A cysteine in a strand beside a helix marks the site where this nanobody meets its target, fruit fly acylphosphatase-2.

Target sequence: MGIPDIRLLVTLDFEVYGHVQGLNLTKDTRDRCTKAGITGWVKNSKQGTIVGKMQGPKEEVDKLIAWLSSEGSPGCQIDRCDVRNVGNLSRLDYKDFAIRF

Starting nanobody: QVQLVESGGGLVRPGGSLRLSCAASGSVLSIPFAGWYRQAPGKQRELVARIFSYGQIEYADSVKGRFTISRDNAKNAVYLQMNSLKPEDTAVYYCNAFVIGTIQSSYWGQGTQVTVSS

The predicted pose of the binder on its target:
Amino acid sequence: MGIPDIRLLVTLDFEVYGHVQGLNLTKDTRDRCTKAGITGWVKNSKQGTIVGKMQGPKEEVDKLIAWLSSEGSPGCQIDRCDVRNVGNLSRLDYKDFAIRF
Amino acid sequence: QVQLVESGGGLVRPGGSLRLSCAASGSVLSIPFAGWYRQAPGKQRELVARIFSYGQIEYADSVKGRFTISRDNAKNAVYLQMNSLKPEDTAVYYCNAFVIGTIQSSYWGQGTQVTVSS
């Protein structure tokens, strides 16, 4: 059976390392998350990384993380993406996906 | 910790085939996705193929129809069948896996050389 269990909502915190700031990565992340029904937030950190939280359908979150782990926005050089606090949700805690400052 | 071990590279003539294998060792809770990337000298590393635990597969346009990725969850292994190889496929191929339940989430193999030449 290759059909994913789309009833699962997941939450995770992420951090993207590399040459990732000063480009459109936070905007592109927001846009991709919004289209995928993923809520949460993303921001530039003081350490030079991109950090945030994603909540949404497991399939869509996994696709977003895969993109952040290897591609990112044009001009980005992604070294790695780490996730923490991975868990299941019964409902989303956010109404949209926002860029924070 | 998790280690990825790649095998199956080598020298092959244009039009030939190779099968790459990648096995994960160590304590692994889940692998939402894994795949193959390649890097030719002087080029940026690029995605070749990626497979998700829910069954979706992504291929680079340059390899669609020629390469096939698959996974064996019982062995924590990922495979890349490469058919109709061309000189432009020459590169070091790296296995990548994203692992849940470890401090580091993304893991890379050491790479295996694929050379397509007369």

All structures and binding effects here are computed, and none has been tested experimentally. Each trial modifies the parent sequence, the best design so far, and only improvements are carried forward. Numbering is sequential along each chain, and residues are the nanobody's unless marked as target.

## Trial 1

Arg50 and Phe52 in CDR2 rest on the target helix, Gly55 has no steady partner, and Ser105 in CDR3 hydrogen-bonds to target Asp82 and Val83. Is Arg50Tyr + Phe52Asp + Gly55Gln + Ser105Trp a predicted gain, loss or wash?

Result: A large loss. No reliable pose emerges, so no single substitution can be blamed.

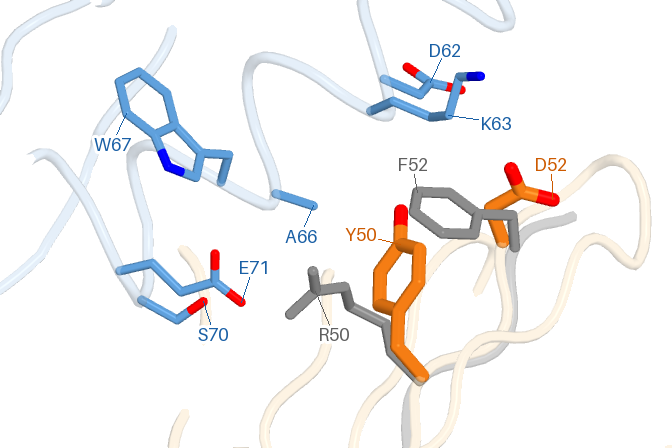
Arg50Tyr + Phe52Asp overlaid on the parent pose near target Ala66 and Ser70, with old side chains gray, new ones orange and target residues blue. In every panel, a dashed line is a polar contact in that particular model; the text counts only contacts that most of the models share.

## Trial 2

Tyr54 in CDR2 lies against target Glu59. Is Tyr54Trp predicted to bind more tightly or more loosely than the parent sequence?

Result: More loosely. Trp54 meets target Lys63 and Ala66 in a shifted pose, and framework Tyr37 loses target Ser70. Accommodating the larger ring may cost more than the new contacts repay.

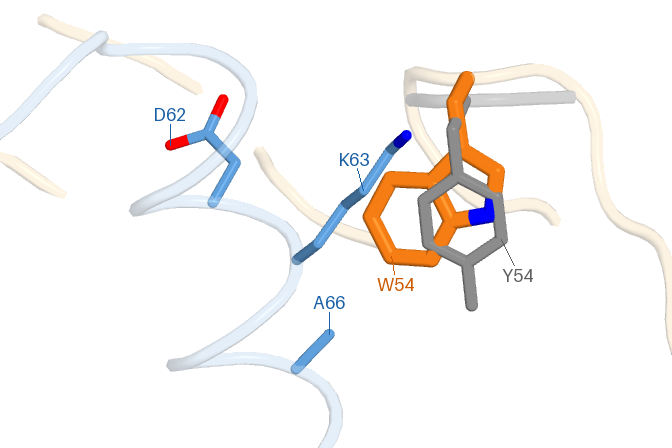
Tyr54Trp near target Lys63 and Ala66, with the parent overlaid on the new pose.

## Trial 3

Ser53 in CDR2 grazes target Lys58 and Asp62. What happens to predicted binding with Ser53Gln?

Result: It increases greatly, and the substitution is kept. Gln53 only brushes target Lys58, but Asn96 and Ser106 gain hydrogen bonds to the target backbone, while Arg50 loses one to target Ser70. The benefit may be indirect.

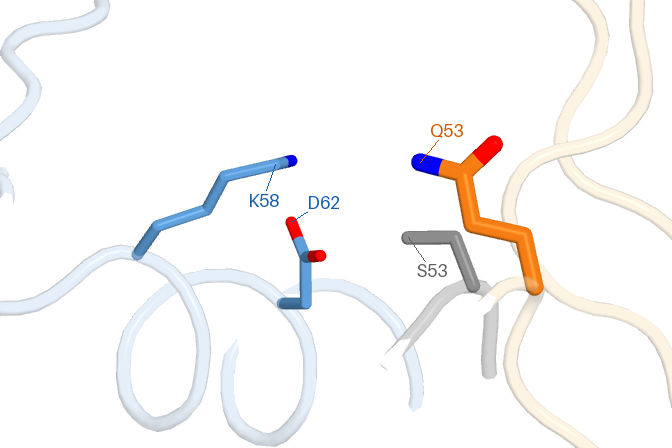
Ser53Gln beside target Lys58 and Asp62.

## Trial 4

Pro32 in CDR1 makes no lasting contact. Is predicted binding up, down or flat after Pro32Arg?

Result: Flat, so proline stays. Arg32 forms a salt bridge with target Asp62 but approaches target Lys58, and attraction and repulsion plausibly cancel.

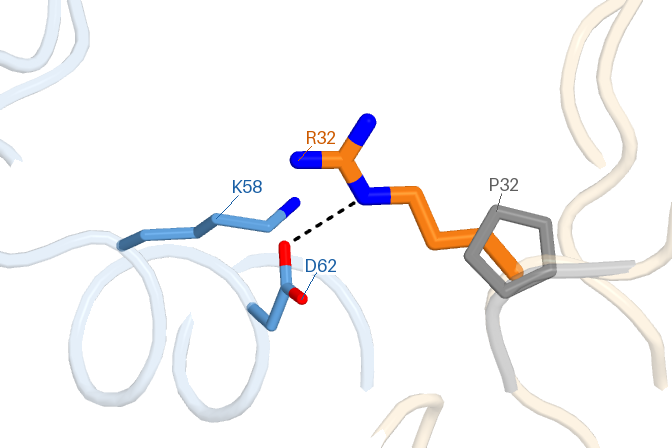
Pro32Arg beside target Lys58 and Asp62.

## Trial 5

Arg50 touches target Ala66 and pairs with target Glu71, while Ser106 in CDR3 hydrogen-bonds to the backbone of target Cys81. Does Arg50Trp + Ser106Phe affect predicted binding at all?

Result: Yes, it weakens it sharply, leaving no dependable pose. These bulky aromatics probably cannot replace the salt bridge and hydroxyl bond.

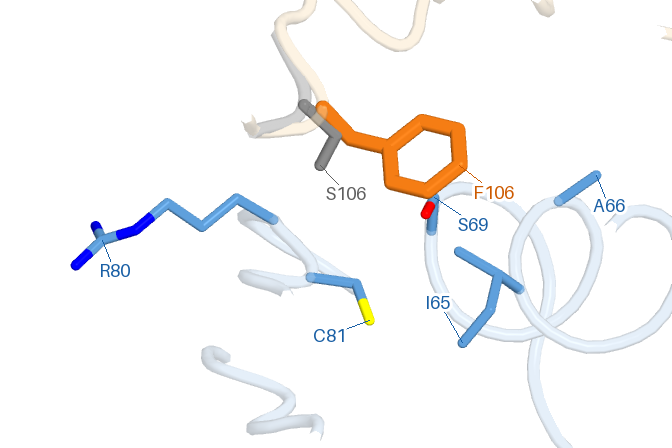
Ser106Phe overlaid on the parent pose near target Ser69 and Cys81.

## Trial 6

Phe52 covers target Asp62, Lys63 and Ala66, and Ser106 bonds to target Cys81. Does predicted binding rise after Phe52Arg + Ser106Val?

Result: No, it falls steeply, and the pose is uncertain. Arginine may be repelled by target Lys63, and valine lacks a hydroxyl, but their effects cannot be separated.

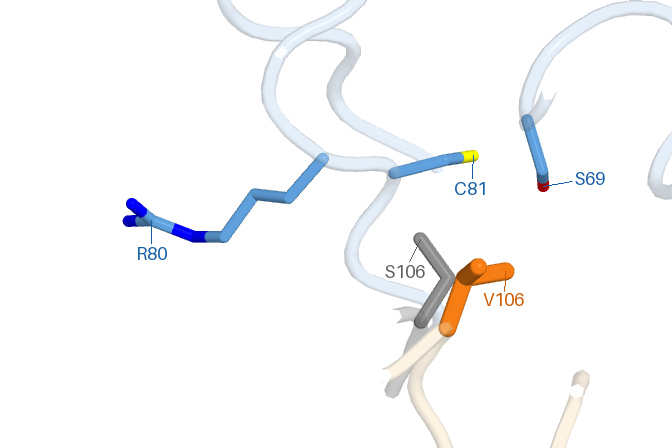
Ser106Val near target Ser69, Arg80 and Cys81.

## Trial 7

Asn96 in CDR3 bonds to the backbone of target Ser69, and Ser105 to target Asp82 and Val83. Is Asn96Thr + Ser105Ile a predicted gain, loss or wash?

Result: A loss. Thr96 only skims target Ser70, and Ile105 leans on target Asp82. The missing hydrogen bonds may outweigh those gained by Tyr37 and Gln104.

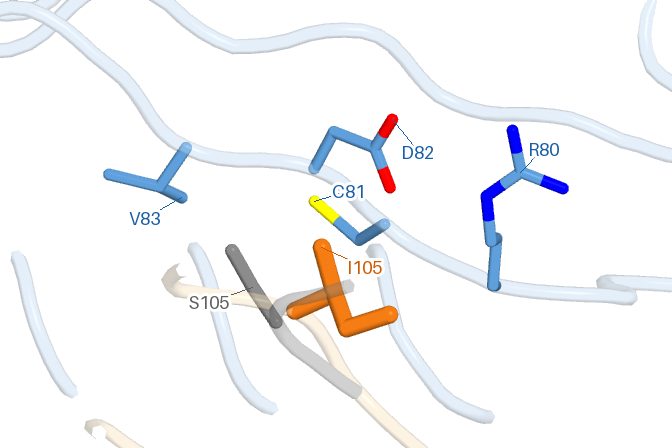
Ser105Ile beside target Asp82 and Val83.

## Trial 8

Phe33 in CDR1 sits against target Asp62, Ile65 and Ala66. Is Phe33Leu expected to make a tighter or a looser binder?

Result: Much looser. Leu33 retains only target Ala66, the pose shifts, and Ser105 loses its hydrogen bonds to the strand. The broad ring seems to help seat the whole nanobody.

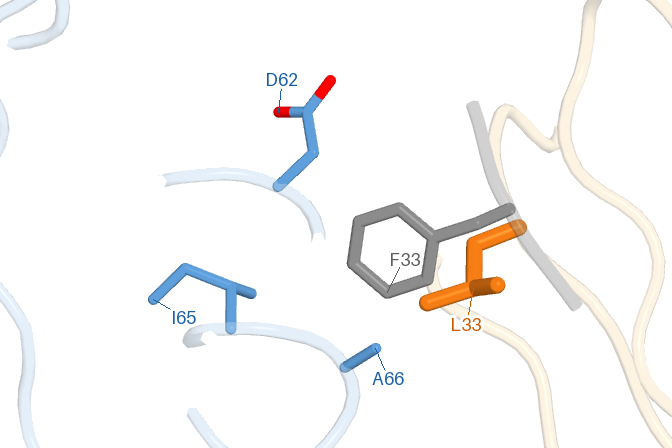
Phe33Leu facing target Asp62, Ile65 and Ala66.

## Trial 9

Arg50 and Phe52 hold the target helix, Glu58 grazes target Lys63, and Ser105 bonds to the strand. What happens to predicted binding with Arg50Lys + Phe52Lys + Glu58Tyr + Ser105Tyr?

Result: It decreases greatly, with no trustworthy pose. Replacing a ring with a positive charge beside target Lys63 is one possible cause.

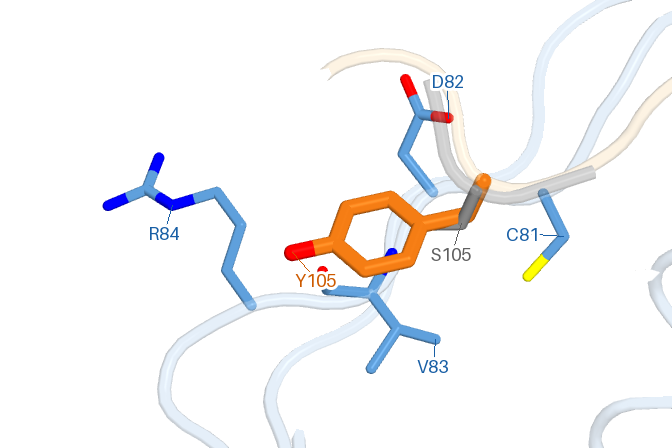
Ser105Tyr overlaid on the parent pose near target Asp82 and Val83.

## Trial 10

Phe98 in CDR3 spans target Ile65 and Val83. Is predicted binding up, down or flat after Phe98Val?

Result: Far down. Val98 makes only glancing contact with target Ile65 and Ser69. It is probably too short to fill the hydrophobic space between helix and strand.

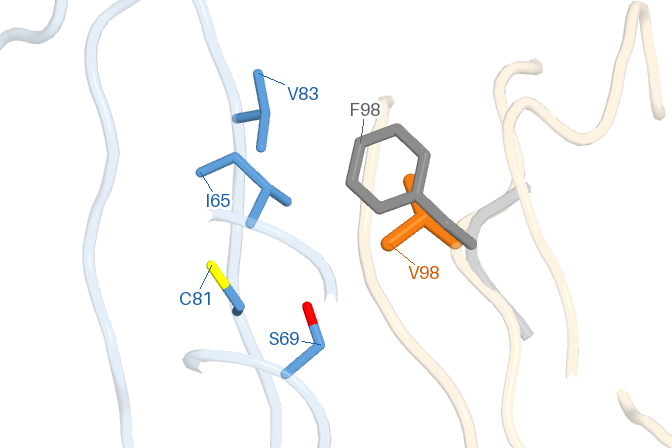
Phe98Val near target Ile65, Ser69, Cys81 and Val83.

## Trial 11

Phe52 lies across target Asp62, Lys63 and Ala66. Does Phe52Tyr do anything to predicted binding?

Result: Not really, so phenylalanine stays. Tyrosine keeps the same partners, suggesting that the ring does the work and the hydroxyl adds little.

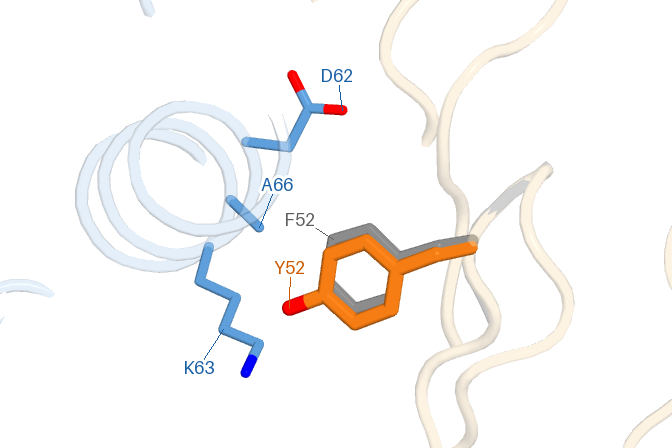
Phe52Tyr against target Asp62, Lys63 and Ala66.

## Trial 12

Asn96 hydrogen-bonds to the backbone of target Ser69. Does predicted binding rise after Asn96Tyr?

Result: No, it falls sharply. Tyr96 bonds to target Ser69, but the backbone bond disappears, as does the one from framework Trp108 to target Ile78. Tyrosine may be too long for this space.

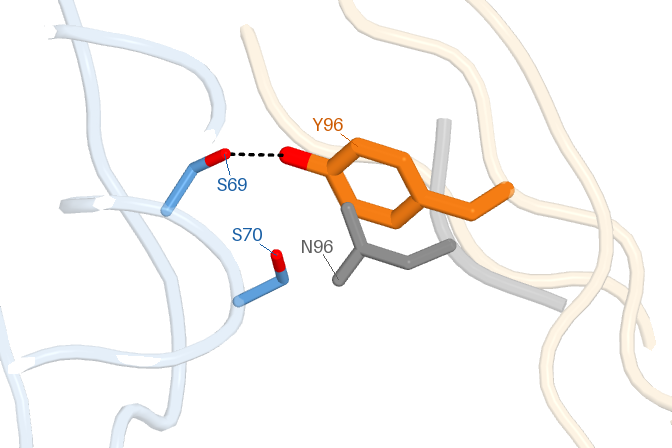
Asn96Tyr beside target Ser69 and Ser70.

## Trial 13

Phe33 and Phe52 cover the target helix, Glu58 brushes target Lys63, and Ser106 bonds to target Cys81. Is Phe33Glu + Phe52Asn + Glu58Asp + Ser106Met a predicted gain, loss or wash?

Result: A large loss. The nanobody cannot be placed reliably, perhaps because polar side chains replace both rings around target Ala66.

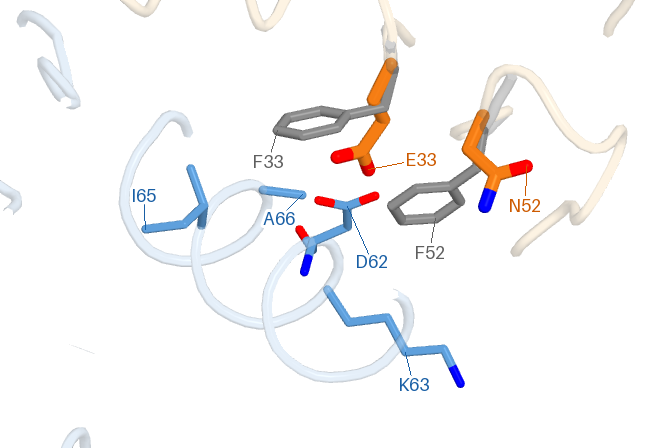
Phe33Glu + Phe52Asn overlaid on the parent pose near target Asp62, Ile65 and Ala66.

## Trial 14

Gln56 in CDR2 skims target Glu59 and Lys63, and Ser105 bonds to target Asp82 and Val83. Is Gln56Gly + Ser105Lys predicted to bind more tightly or more loosely?

Result: More tightly, and both are kept. Gly56 has no steady contact, while Lys105 lies against target Asp82 and the like-charged target Arg80. Gln104 and Ser106 gain backbone-to-backbone bonds with target Val83 and Cys81, a sheet-like pairing that may explain the improvement.

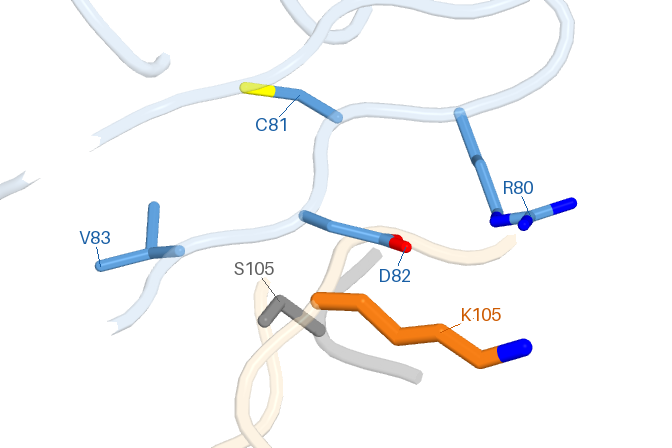
Ser105Lys beside target Arg80 and Asp82.

## Trial 15

Tyr54 touches target Glu59, Phe98 spans target Ile65 and Val83, Gln104 bonds to target Val83, and Lys105 meets target Arg80 and Asp82. What happens to predicted binding with Tyr54Ser + Phe98Leu + Gln104Ile + Lys105Thr?

Result: It increases, and all four enter the parent sequence. Ile104 keeps the backbone bond and adds packing against target Val83, while Thr105 hydrogen-bonds to target Cys81 and Asp82. These gains, with less charge repulsion, probably outweigh the lost contact at Ser54 and the lighter touch of Leu98.

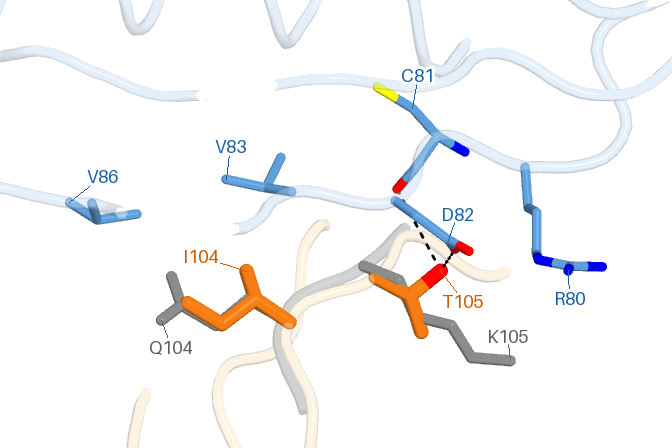
Gln104Ile + Lys105Thr along target Arg80, Cys81, Asp82 and Val83.

## Trial 16

Phe33 and Phe52 rest on the target helix, Leu98 lightly touches helix and strand, and Ile104 holds target Val83. Is predicted binding up, down or flat after Phe33Trp + Phe52Leu + Leu98Asp + Ile104Thr?

Result: Far down, without a credible pose. Burying aspartate among hydrophobic residues is a likely cost, though the other substitutions may contribute.

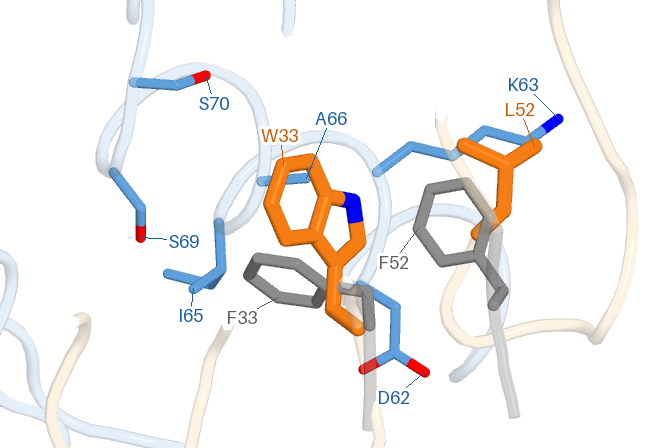
Phe33Trp + Phe52Leu overlaid on the parent pose near target Lys63, Ile65 and Ala66.

## Trial 17

Phe33 and Asn96 engage the target helix, while Ile104 and Thr105 bond to the strand. Does predicted binding rise after Phe33Ile + Asn96Asp + Ile104Pro + Thr105Val?

Result: No, it falls greatly. In a different pose, Asp96 pairs with target Lys58, and Pro104 and Val105 leave the strand. Proline lacks a backbone NH and valine a hydroxyl, which may undo the strand pairing.

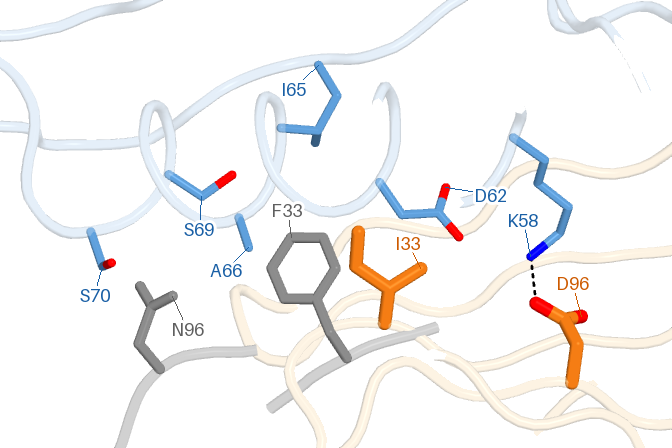
Phe33Ile + Asn96Asp with target Lys58, Asp62 and Ile65.

## Trial 18

Asn96 bonds to the backbone of target Ser69, and Leu98 grazes target Ile65, Cys81 and Val83. Does Asn96His + Leu98Met change predicted binding at all?

Result: Not really, so neither is kept. His96 preserves the bond and rests on target Ser69 and Ser70, while Met98 meets target Cys81 and Val83. The contacts do not explain why the extra packing brings no gain.

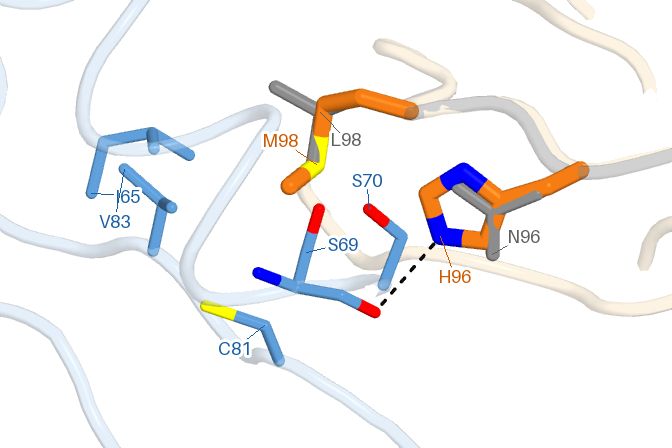
Asn96His + Leu98Met near target Ser69, Ser70, Cys81 and Val83.

## Trial 19

Phe52 covers target Asp62, Lys63 and Ala66, Leu98 and Ile104 meet target Val83, and Thr105 bonds to target Cys81 and Asp82. Is Phe52Ile + Leu98Phe + Ile104Leu + Thr105Asn a predicted gain, loss or wash?

Result: A loss. Phe98 and Leu104 both pack against target Val83, but Ile52 retains only target Lys63, and Asn105 lacks threonine's hydrogen bonds. Those last two changes are the likelier causes.

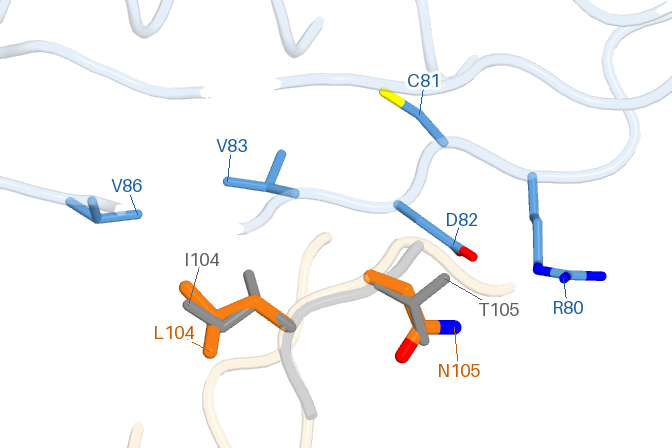
Ile104Leu + Thr105Asn along target Cys81, Asp82 and Val83.

## What the target wants

The best design comes from trial 15 and is predicted to bind far better than the start. It carries Ser53Gln + Tyr54Ser + Gln56Gly + Phe98Leu + Gln104Ile + Ser105Thr.

Final sequence: QVQLVESGGGLVRPGGSLRLSCAASGSVLSIPFAGWYRQAPGKQRELVARIFQSGGIEYADSVKGRFTISRDNAKNAVYLQMNSLKPEDTAVYYCNALVIGTIITSYWGQGTQVTVSS

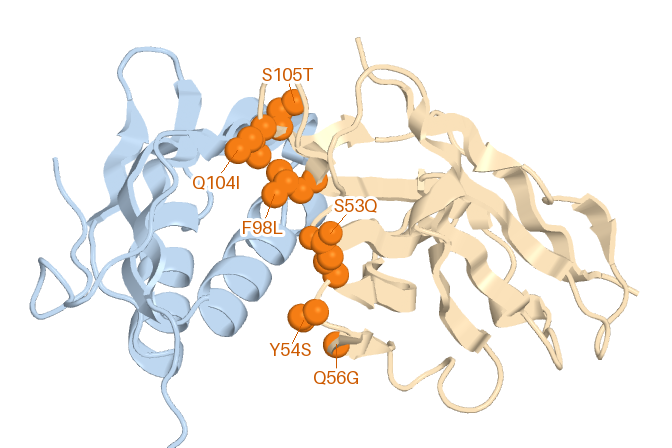
The final complex, with the target pale blue, the nanobody pale orange and side chains that differ from the start as orange spheres.

On the helix, the predictions favor aromatic rings around target Ala66: phenylalanine at nanobody position 33, and phenylalanine or tyrosine at 52. Beside them, Tyr37 bonds to target Ser70 and Arg50 pairs with target Glu71, though neither is tested alone. Position 96 suits a side chain that bonds to the backbone of target Ser69, as asparagine and histidine do. Gln53 is the only improvement shown in isolation, despite its slight contact.

Along the strand, the predictions favor backbone pairing through positions 104 and 106, with hydrophobic Ile104 against target Val83 and small hydroxyl side chains at 105 and 106. Trp108 adds a bond to the backbone of target Ile78. Position 98 appears to need a hydrophobic residue longer than valine.

They disfavor leucine at 33, tryptophan at 54, tyrosine at 96 and valine at 98. Every combination that removes the ring at 52 or replaces Arg50 or Ser106 is also predicted to bind worse, although no trial isolates those substitutions.